The target is a bacterial N-acetyltransferase domain-containing protein.

Target sequence: MEIRIQKPTSADFPFIEWLWADKATTEVLGGPFTFPEEMRADWLKSKNLTANAYFIIKKGSESVGEVSFRDFEKGTAWLNIKVAARFRGQQIAQKAMQLFLDFFQNECAGIVMLDEVRQENKAGIAFLLKFGFKIIEEREQTVLLKWIKAAGKEESNE

Starting minibinder sequence: MTEEEKEDKEIKETIEKYSSDLSDDEKDFAFRFARVVVKHNKKKTTLSTEQQTKRTMYKLFGITP

The two are predicted to dock like this:
């Protein structure tokens, strides 16, 4: 199994629109959402802005999810990752996140990745914890998780 | 105030209320996107304009696994 992340083109909209509308995939993410067709070009353009990065997750030739960050500023950004429900449990999110955080660190000078996750999304929280995120705030309905670039710390002490 | 002006105002107020870290450009994009969503779903949903706008902002800026 080969997992890759790849910049979207307009050819990816059938997949993106399906993914956002899929009930099984989105039930813990606020429910299905109908992507408005006339916003395709503007949305795709917004993903090429400097503060954002968006990738389609590929398993071989098959599109299986999306991973992105938004609001990059001073090394910090906010995570989105969504894998189609039928591809869960196959380590796809883990492999995609590894590729994505490598991109974030090495190409973007990323230091901190944040995600705010609904309390009821226990699988999402467990995934982030297993990948090395830490809970930094608990609220009634959500938890805030933080990943920090720790690999460079062993190079020197300041 | 027309029906459209009332909807636009409500969308903008919702974006301001729930946008903690969005830039002016991102708020403008959120408004334009949400406006299309609200127009498309008129009479197809029981969700309010505020609810549709919040869902739009979640999909654009706050999607989690």
């Amino acid at each position: 199994m080969e997992i890759r992340i790849q910049k979207p083109t307009s050819a990816d909209f059938p997949f993106i629109e399906w993914l956002w509308a899929d009930k099984a995939t989105t039930e813990v993410l606020g429910g299905p959402f109908t992507f408005p067709e006339e916003m395709r070009a503007d949305w795709l353009k917004s993903k090429n802005l400097t503060a954002n990065a968006y990738f389609i997750i590929k398993k071989g030739s098959e599109s299986v999810g999306e991973v992105s960050f938004r609001d990059f500023e001073k090394g910090t950004a906010w995570l989105n990752i969504k894998v189609a429900a039928r591809f869960r449990g196959q380590q796809i999110a883990q492999k995609a996140m590894q590729l994505f955080l490598d991109f974030f660190q090495n190409e973007c000078a990323g230091i901190v990745m944040l995600d705010e996750v609904r309390q009821e999304n226990k699988a999402g929280i467990a995934f982030l914890l297993k990948f090395g995120f830490k809970i930094i705030e608990e609220r009634e309905q959500t938890v805030l998780l933080k990943w920090i670039k720790a690999a460079g710390k062993e190079e020197s002490n300041e | 105030m027309t029906e459209e002006e009332k909807e636009d105002k409500e969308i903008k107020e919702t974006i301001e209320k729930y946008s903690s870290d969005l830039s002016d450009d991102e708020k403008d994009f959120a408004f334009r996107f949400a406006r299309v969503v609200v127009k498309h779903n008129k009479k197809k949903t029981t969700l309010s304009t505020e609810q549709q706008t919040k869902r739009t902002m979640y999909k654009l800026f706050g999607i989690t696994p």

Every structure and binding outcome here is a computed prediction, with no experimental measurement behind it.

## Design 1: Glu26Asn

The first mutation changes the binder's glutamate 26 to asparagine. The glutamate, in helix 2, sits near another negative charge, the target's Asp71.

With this change, the complex is predicted to form far more readily. Asn26 hydrogen-bonds to target Asn52 and Asp71, and the neighboring binder loop engages too: Asp21 meets target Trp78, Leu22 meets target Arg70, and Ser23 hydrogen-bonds to Asp71. Replacing repulsion with a neutral amide probably lets this region settle in. This design becomes the incumbent, the base for further mutations.

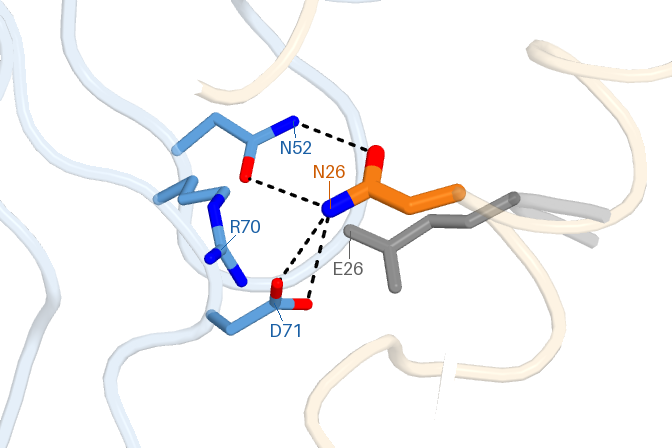
Glutamate 26 to asparagine beside target Asn52, Arg70 and Asp71, with the old side chain gray, the new one orange and target residues blue. These views use one predicted model apiece and draw its polar contacts as dashes; the discussion ignores those that don't recur across predictions.

## Design 2: Arg55Tyr

In the binder's helix 3, this design changes arginine 55 to tyrosine. The arginine hydrogen-bonds to the backbone of target Pro32.

The variant is thought to leave the binder less able to bind. Yet Tyr55 hydrogen-bonds to the target backbone at Gly30, Gly31 and Pro32 and rests against target Phe33. Nearby, binder Tyr58 trades contact with Gly30 for a hydrogen bond to target Leu29's backbone. These contacts don't explain the loss.

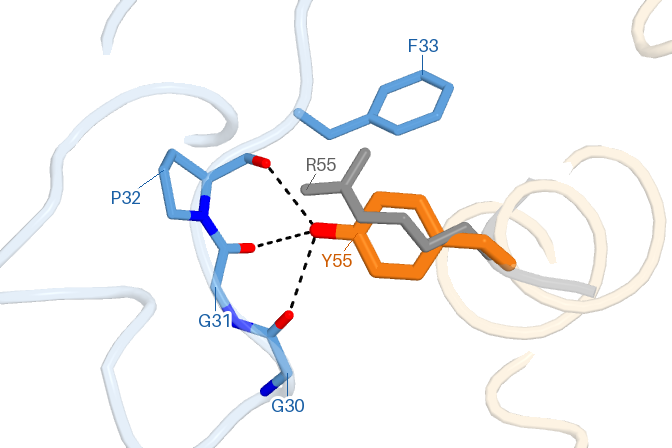
Arginine 55 to tyrosine, with target Gly30, Gly31, Pro32 and Phe33.

## Design 3: Phe33Trp

Next comes phenylalanine 33 to tryptophan, in helix 2. This binder ring nestles among the target's own Phe33, Phe35, Pro36, Met39 and Trp43.

Our model suggests that the mutation severely hinders recognition of the target. Tryptophan keeps those partners and adds target Trp20, but binder Val37 loses touch with target Pro36. The larger ring may disturb an already close fit.

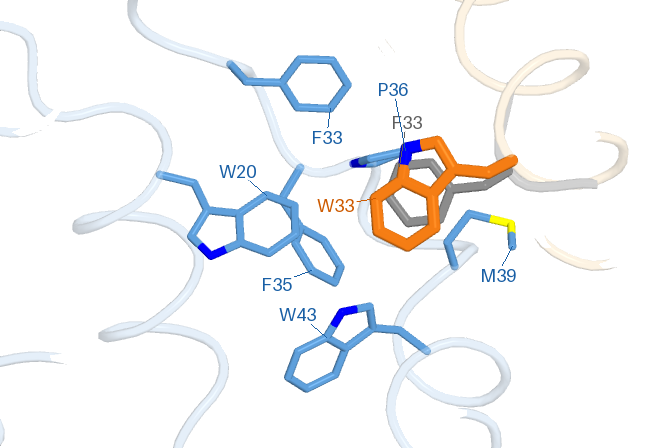
Phenylalanine 33 to tryptophan among target Trp20, Phe33, Phe35, Pro36, Met39 and Trp43.

## Design 4: Leu22Lys

This design changes leucine 22 to lysine, in the binder loop before helix 2. The leucine lies against target Arg70.

Against the incumbent, lysine is expected to lose heavily on binding. The model cannot place the variant reliably, so there are no new contacts to read. A positive charge beside Arg70 could be unwelcome, as could the loss of leucine's nonpolar surface.

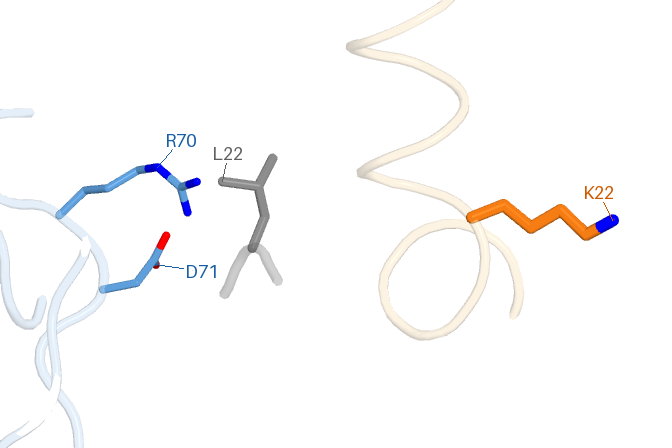
Leucine 22 to lysine, overlaid on the incumbent's pose, near target Arg70 and Asp71.

## Design 5: Asp21Ile and Thr64Asn

Two binder loop mutations come together: aspartate 21 to isoleucine and threonine 64 to asparagine. Asp21 touches target Trp78 and hydrogen-bonds through its backbone to target Arg70, while Thr64 touches target Thr142.

What the pair does to predicted binding is essentially nothing. Ile21 keeps the Trp78 contact but loses the hydrogen bond. Asn64 keeps Thr142, reaches target Glu116 and hydrogen-bonds to target Arg118. The effects may cancel, or both may be small. Neither mutation is kept.

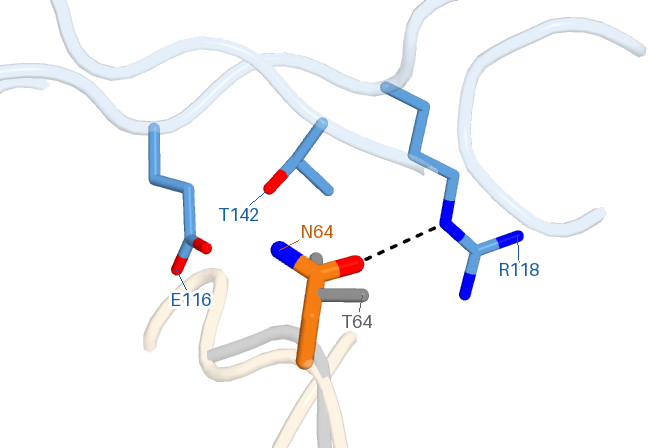
Threonine 64 to asparagine, with target Glu116, Arg118 and Thr142.

## Design 6: Arg55Lys and Leu60Ala

Helix 3 now receives arginine 55 to lysine and leucine 60 to alanine. Arg55 hydrogen-bonds to the target backbone at Pro32, while Leu60 only grazes target Trp20, Trp43 and Lys47.

If the binder undergoes both changes, its complex is predicted to form less readily. Lys55 touches target Phe33 but lacks the hydrogen bond, Ala60 skims Trp20 and Lys47, and binder Phe33 loses target Trp43. The missing bond is a plausible cause, though the two mutations cannot be separated.

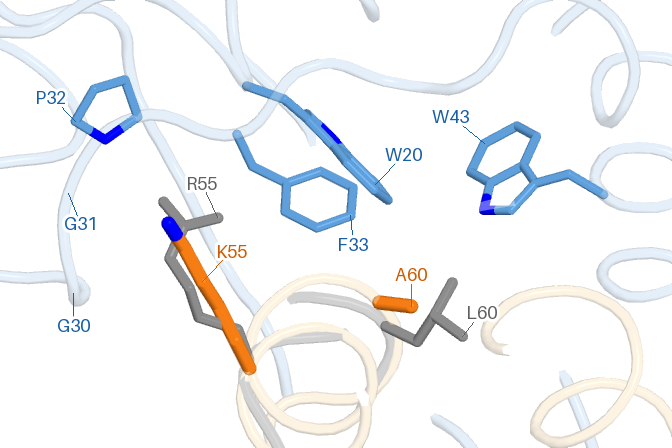
Arginine 55 to lysine and leucine 60 to alanine, with target Trp20, Gly30 through Phe33, and Trp43.

## Design 7: Leu22Asp

Back at the binder leucine that leans on target Arg70, this design changes leucine 22 to aspartate.

The variant is predicted to be far less able to bind, and no trustworthy bound arrangement emerges. A negative charge might seem a natural partner for arginine, but both charges have now fared badly here. That suggests the position depends on leucine's nonpolar packing.

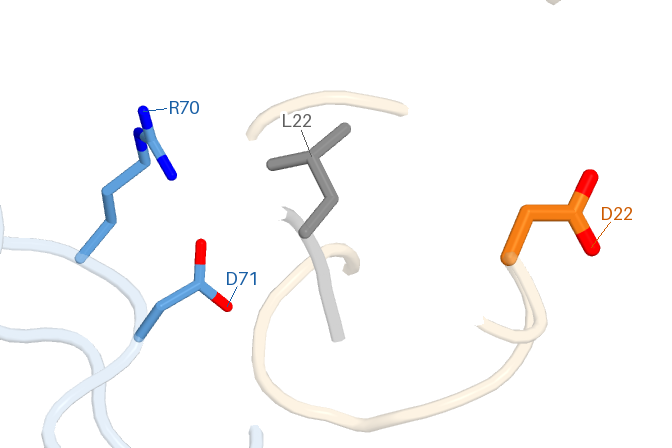
Leucine 22 to aspartate, overlaid on the incumbent's pose, near target Arg70 and Asp71.

## Design 8: His40Lys

In helix 2, the mutation is histidine 40 to lysine. In the incumbent, the histidine only brushes target Glu38.

Our model suggests that recognition is about unchanged. Lys40 lies against Glu38 and forms a salt bridge with it, but such pairs often gain little over interacting with water, which may be the case here. His40 stays.

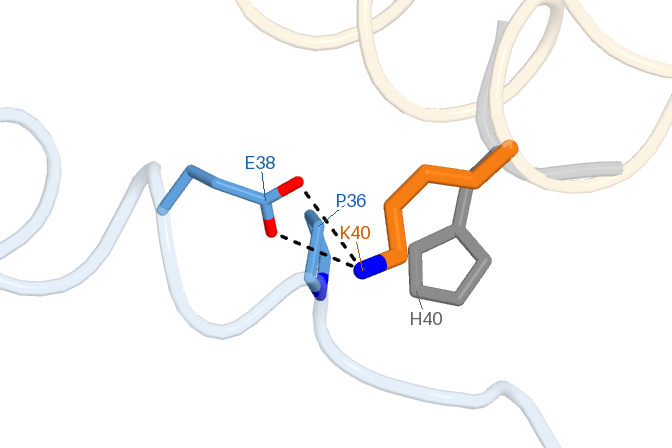
Histidine 40 to lysine, with target Pro36 and Glu38.

## Design 9: Val36Leu

A turn earlier in that helix comes valine 36 to leucine. The valine sits against target Pro36, Glu38 and Met39.

Against the incumbent, leucine loses on predicted binding. It keeps the same partners, but binder Phe33 no longer reaches target Trp43. The longer side chain may nudge the helix enough to loosen its neighbor's fit.

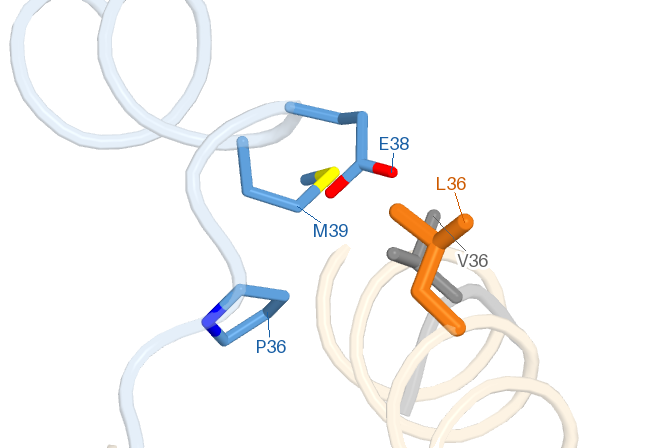
Valine 36 to leucine, with target Pro36, Glu38 and Met39.

## Design 10: Phe29Leu and Leu60Lys

This design combines phenylalanine 29 to leucine with leucine 60 to lysine. From helix 2, Phe29 covers Met39, Asp42, Trp43 and Ser46 on a target helix. Leu60 makes only glancing contact with target Trp20, Trp43 and Lys47.

The pair's computed effect on binding is to reduce it sharply, leaving no dependable placement on the target. Losing the broad aromatic face could be responsible, as could adding a positive charge near Lys47, or both.

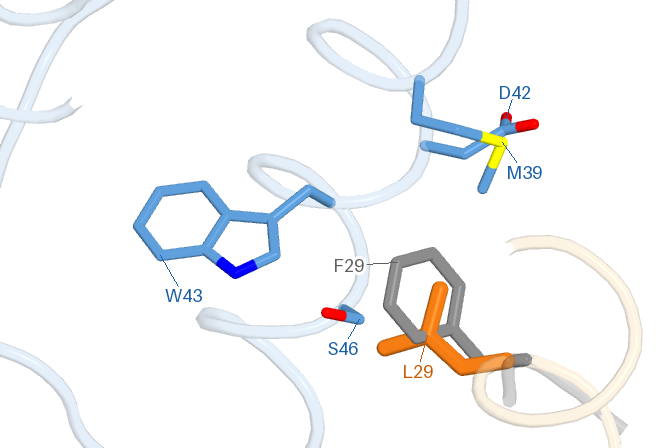
Phenylalanine 29 to leucine, with target Met39, Asp42, Trp43 and Ser46.

## Design 11: Ile63Tyr

In the binder's tail, the mutation is isoleucine 63 to tyrosine. Like Leu22, this isoleucine rests against target Arg70.

If the binder takes this mutation, the complex is expected to form less readily. Tyr63 finds no consistent partner on the target. Its long, flat ring probably cannot sit where the compact isoleucine does.

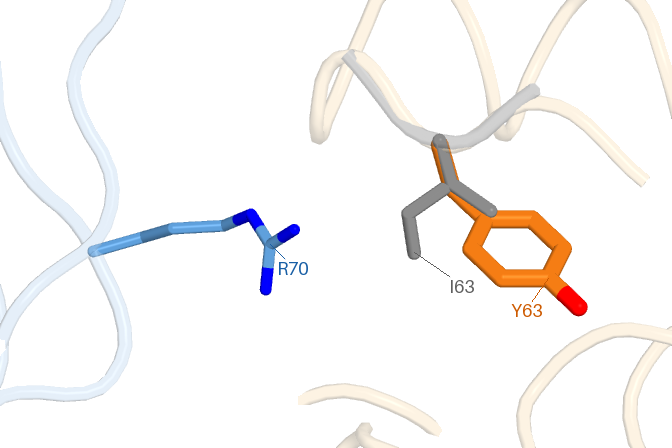
Isoleucine 63 to tyrosine, with target Arg70.

## Design 12: Tyr58Val

Here helix 3 changes tyrosine 58 to valine. The tyrosine lies over Leu29 and Gly30 in a target loop.

This variant is thought to leave the binder less able to bind. Val58 hardly reaches either residue, and binder Lys59 loses its hydrogen bond to the backbone of Leu29. Valine seems too short to support the target loop.

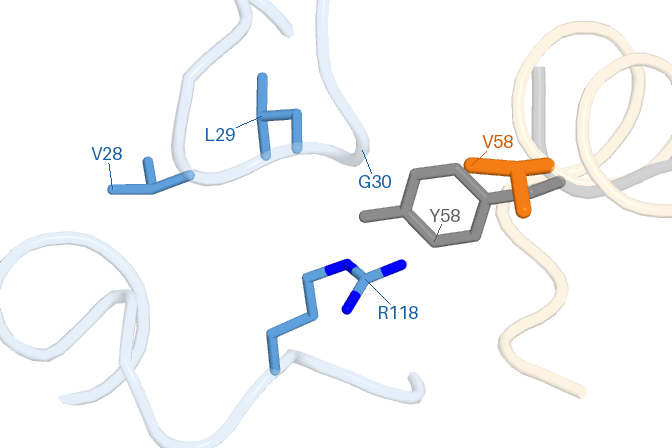
Tyrosine 58 to valine, with target Val28, Leu29, Gly30 and Arg118.

## Design 13: Phe33Leu

This design changes the binder's phenylalanine 33 to leucine, replacing the ring that contacts target Phe33, Phe35, Pro36, Met39 and Trp43.

Our model suggests that this greatly hinders recognition. Leu33 misses Trp43 while keeping the other partners. New contacts from binder Asp25 to target Leu49 and binder Leu60 to target Trp20 don't compensate. With both larger and smaller residues faring poorly, the pocket appears to select for shape as well as hydrophobicity.

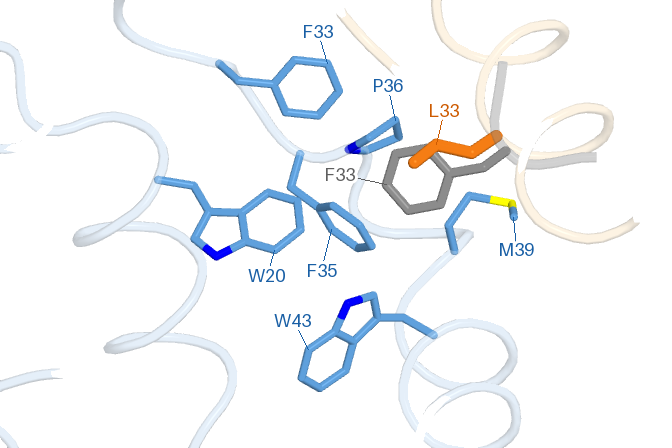
Phenylalanine 33 to leucine among target Trp20, Phe33, Phe35, Pro36, Met39 and Trp43.

## Design 14: Lys59Ala

Next is lysine 59 to alanine, in helix 3. The lysine touches target Trp20 and Phe33, hydrogen-bonds to the target backbone at Leu29 and Gly31, and sits near target Lys82.

Against the incumbent, alanine is predicted to win on binding. It keeps both aromatic contacts, gives up the hydrogen bonds and removes the positive charge near Lys82. Relief from repulsion, and from confining a charge beside hydrophobic rings, probably outweighs the lost bonds. This is the new incumbent, carrying Asn26 and Ala59.

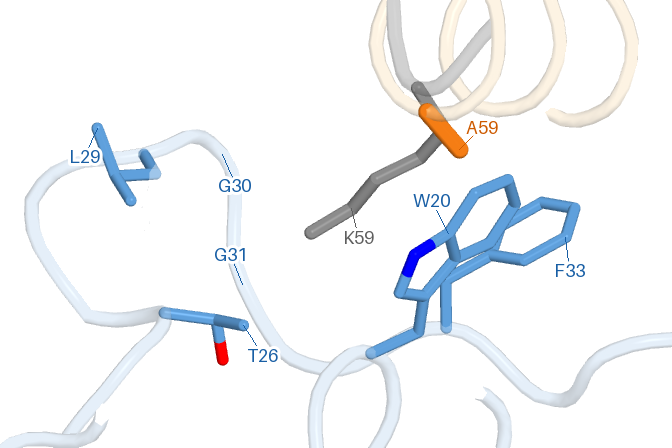
Lysine 59 to alanine, with target Trp20, Thr26, Leu29, Gly30, Gly31 and Phe33.

## Design 15: Phe33Tyr

Changing the binder's phenylalanine 33 to tyrosine adds a hydroxyl to the ring seated among target Phe33, Phe35, Pro36, Met39 and Trp43.

What this does to modelled binding is reduce it greatly. Like leucine, tyrosine loses Trp43 and keeps the rest. The hydroxyl may be too bulky or too polar for the pocket, again pointing to a close match with phenylalanine.

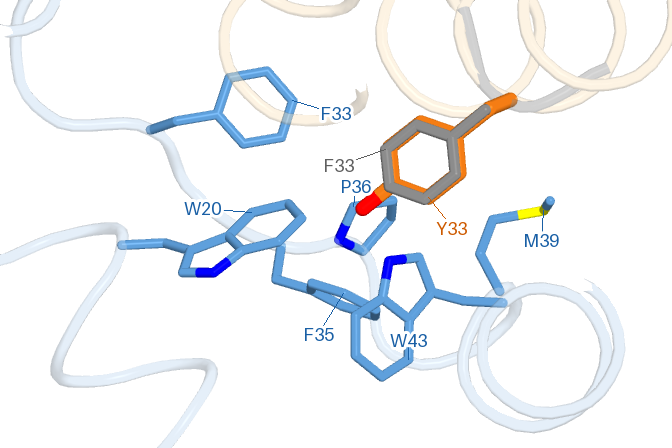
Phenylalanine 33 to tyrosine among target Trp20, Phe33, Phe35, Pro36, Met39 and Trp43.

## Design 16: Arg55Phe

This design changes arginine 55 to phenylalanine. In the current incumbent, the arginine hydrogen-bonds to the target backbone at Gly30 and Pro32 and leans on target Phe33.

With this mutation, the complex is predicted to form much less readily. Phe55 makes no hydrogen bonds and only grazes target Phe33. Polar contact with this loop probably matters, although tyrosine's earlier loss suggests that arginine's shape or charge counts too.

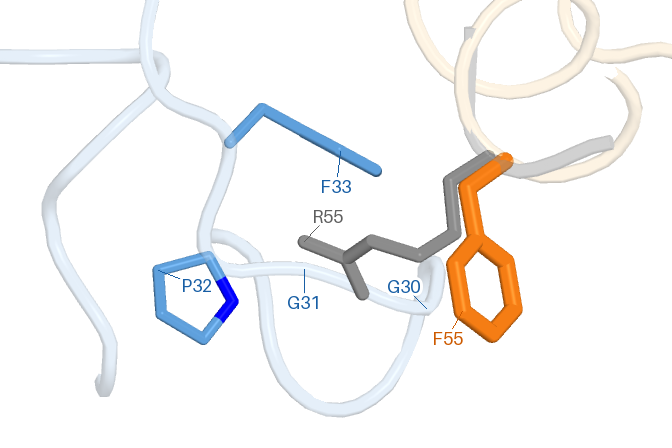
Arginine 55 to phenylalanine, with target Gly30, Gly31, Pro32 and Phe33.

## Design 17: Phe61Tyr and Thr64Pro

Near the binder's C-terminus, phenylalanine 61 to tyrosine accompanies threonine 64 to proline. Phe61, in helix 3, touches target Arg70, and Thr64 touches target Thr142.

The variant is thought to leave the binder better able to bind. Tyr61 stays against Arg70 and hydrogen-bonds to it through its own backbone. Pro64 meets target Glu116, Arg118 and Thr142, while binder His40 loses target Glu38. Proline may steady the tail, but neither mutation can be credited alone. Both join the incumbent.

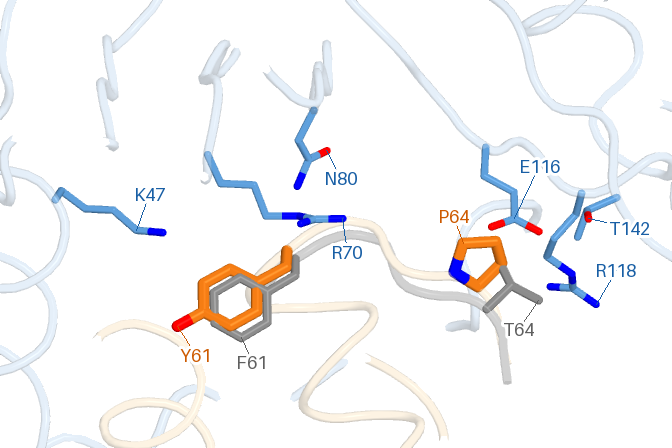
Phenylalanine 61 to tyrosine and threonine 64 to proline, with target Lys47, Arg70, Asn80, Glu116, Arg118 and Thr142.

## Design 18: Asp21Thr

This loop mutation is aspartate 21 to threonine. The aspartate touches target Trp78, and its backbone hydrogen-bonds to target Arg70.

Our model suggests that recognition is essentially unaffected. Thr21 preserves both interactions and adds a side-chain hydrogen bond to Arg70. Together with the earlier isoleucine design, this hints at a tolerant position. The incumbent keeps Asp21.

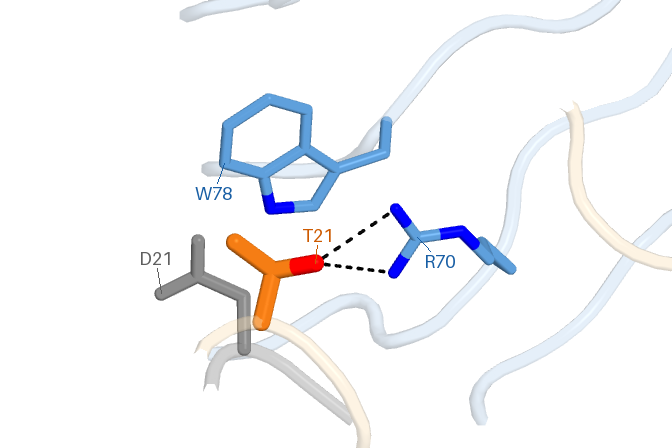
Aspartate 21 to threonine, with target Arg70 and Trp78.

## Design 19: Arg32Lys and Pro65Val

This design pairs arginine 32 to lysine with proline 65 to valine. Arg32, in helix 2, forms a salt bridge with target Asp42, while the terminal Pro65 has no lasting target contact.

The pair does next to nothing to predicted binding. Lys32 preserves the salt bridge and touches target Met39, and Val65 just brushes target Arg118. Either positive residue seems able to serve Asp42. Neither mutation is carried forward.

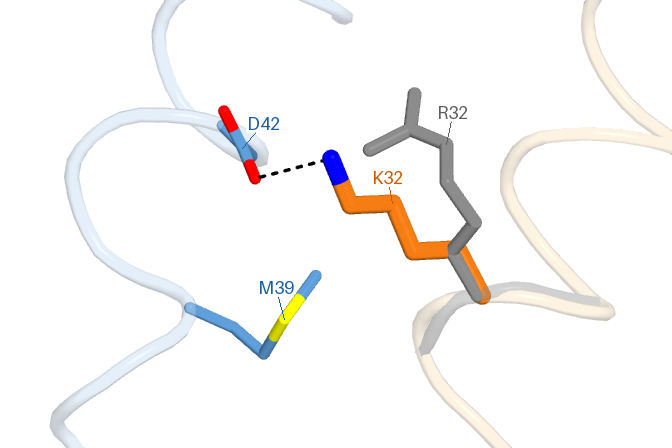
Arginine 32 to lysine, with target Met39 and Asp42.

## What this target wants

The best overall is design 17, predicted to bind far better than the start. It carries glutamate 26 to asparagine, lysine 59 to alanine, phenylalanine 61 to tyrosine and threonine 64 to proline.

Final sequence: MTEEEKEDKEIKETIEKYSSDLSDDNKDFAFRFARVVVKHNKKKTTLSTEQQTKRTMYALYGIPP

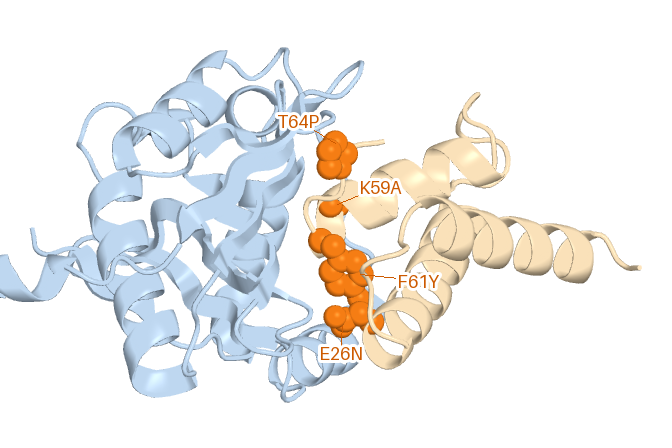
The final complex, with the target pale blue, the binder pale orange and side chains that differ from the start as orange spheres.

The predictions favor a closely fitted hydrophobic center on binder helix 2. Position 33 wants phenylalanine, which outperforms tryptophan, leucine and tyrosine by a wide margin, and position 36 prefers valine to leucine. Phe29 looks worth keeping against target Met39 and Trp43, though it is never changed alone. Beside it, a positive residue at 32 pairs with target Asp42.

Along the target loop from Leu29 to Phe33, they favor binder arginine at 55 for backbone hydrogen bonding, tyrosine at 58 for reach, and small, uncharged alanine at 59. Around target Arg70 and Asp71, they favor aliphatic residues at binder positions 22 and 63 and a neutral hydrogen-bonding side chain at 26. Binder Tyr61 and Pro64 are favored as a pair.

The things to avoid, by these predictions, are like charges near target Asp71 and Lys82, either charge at binder position 22, and changes in size within the hydrophobic center. Extra polar contacts from binder positions 21 and 40 bring little, while both single mutations that improve predicted binding remove a charge that sits near a like charge on the target.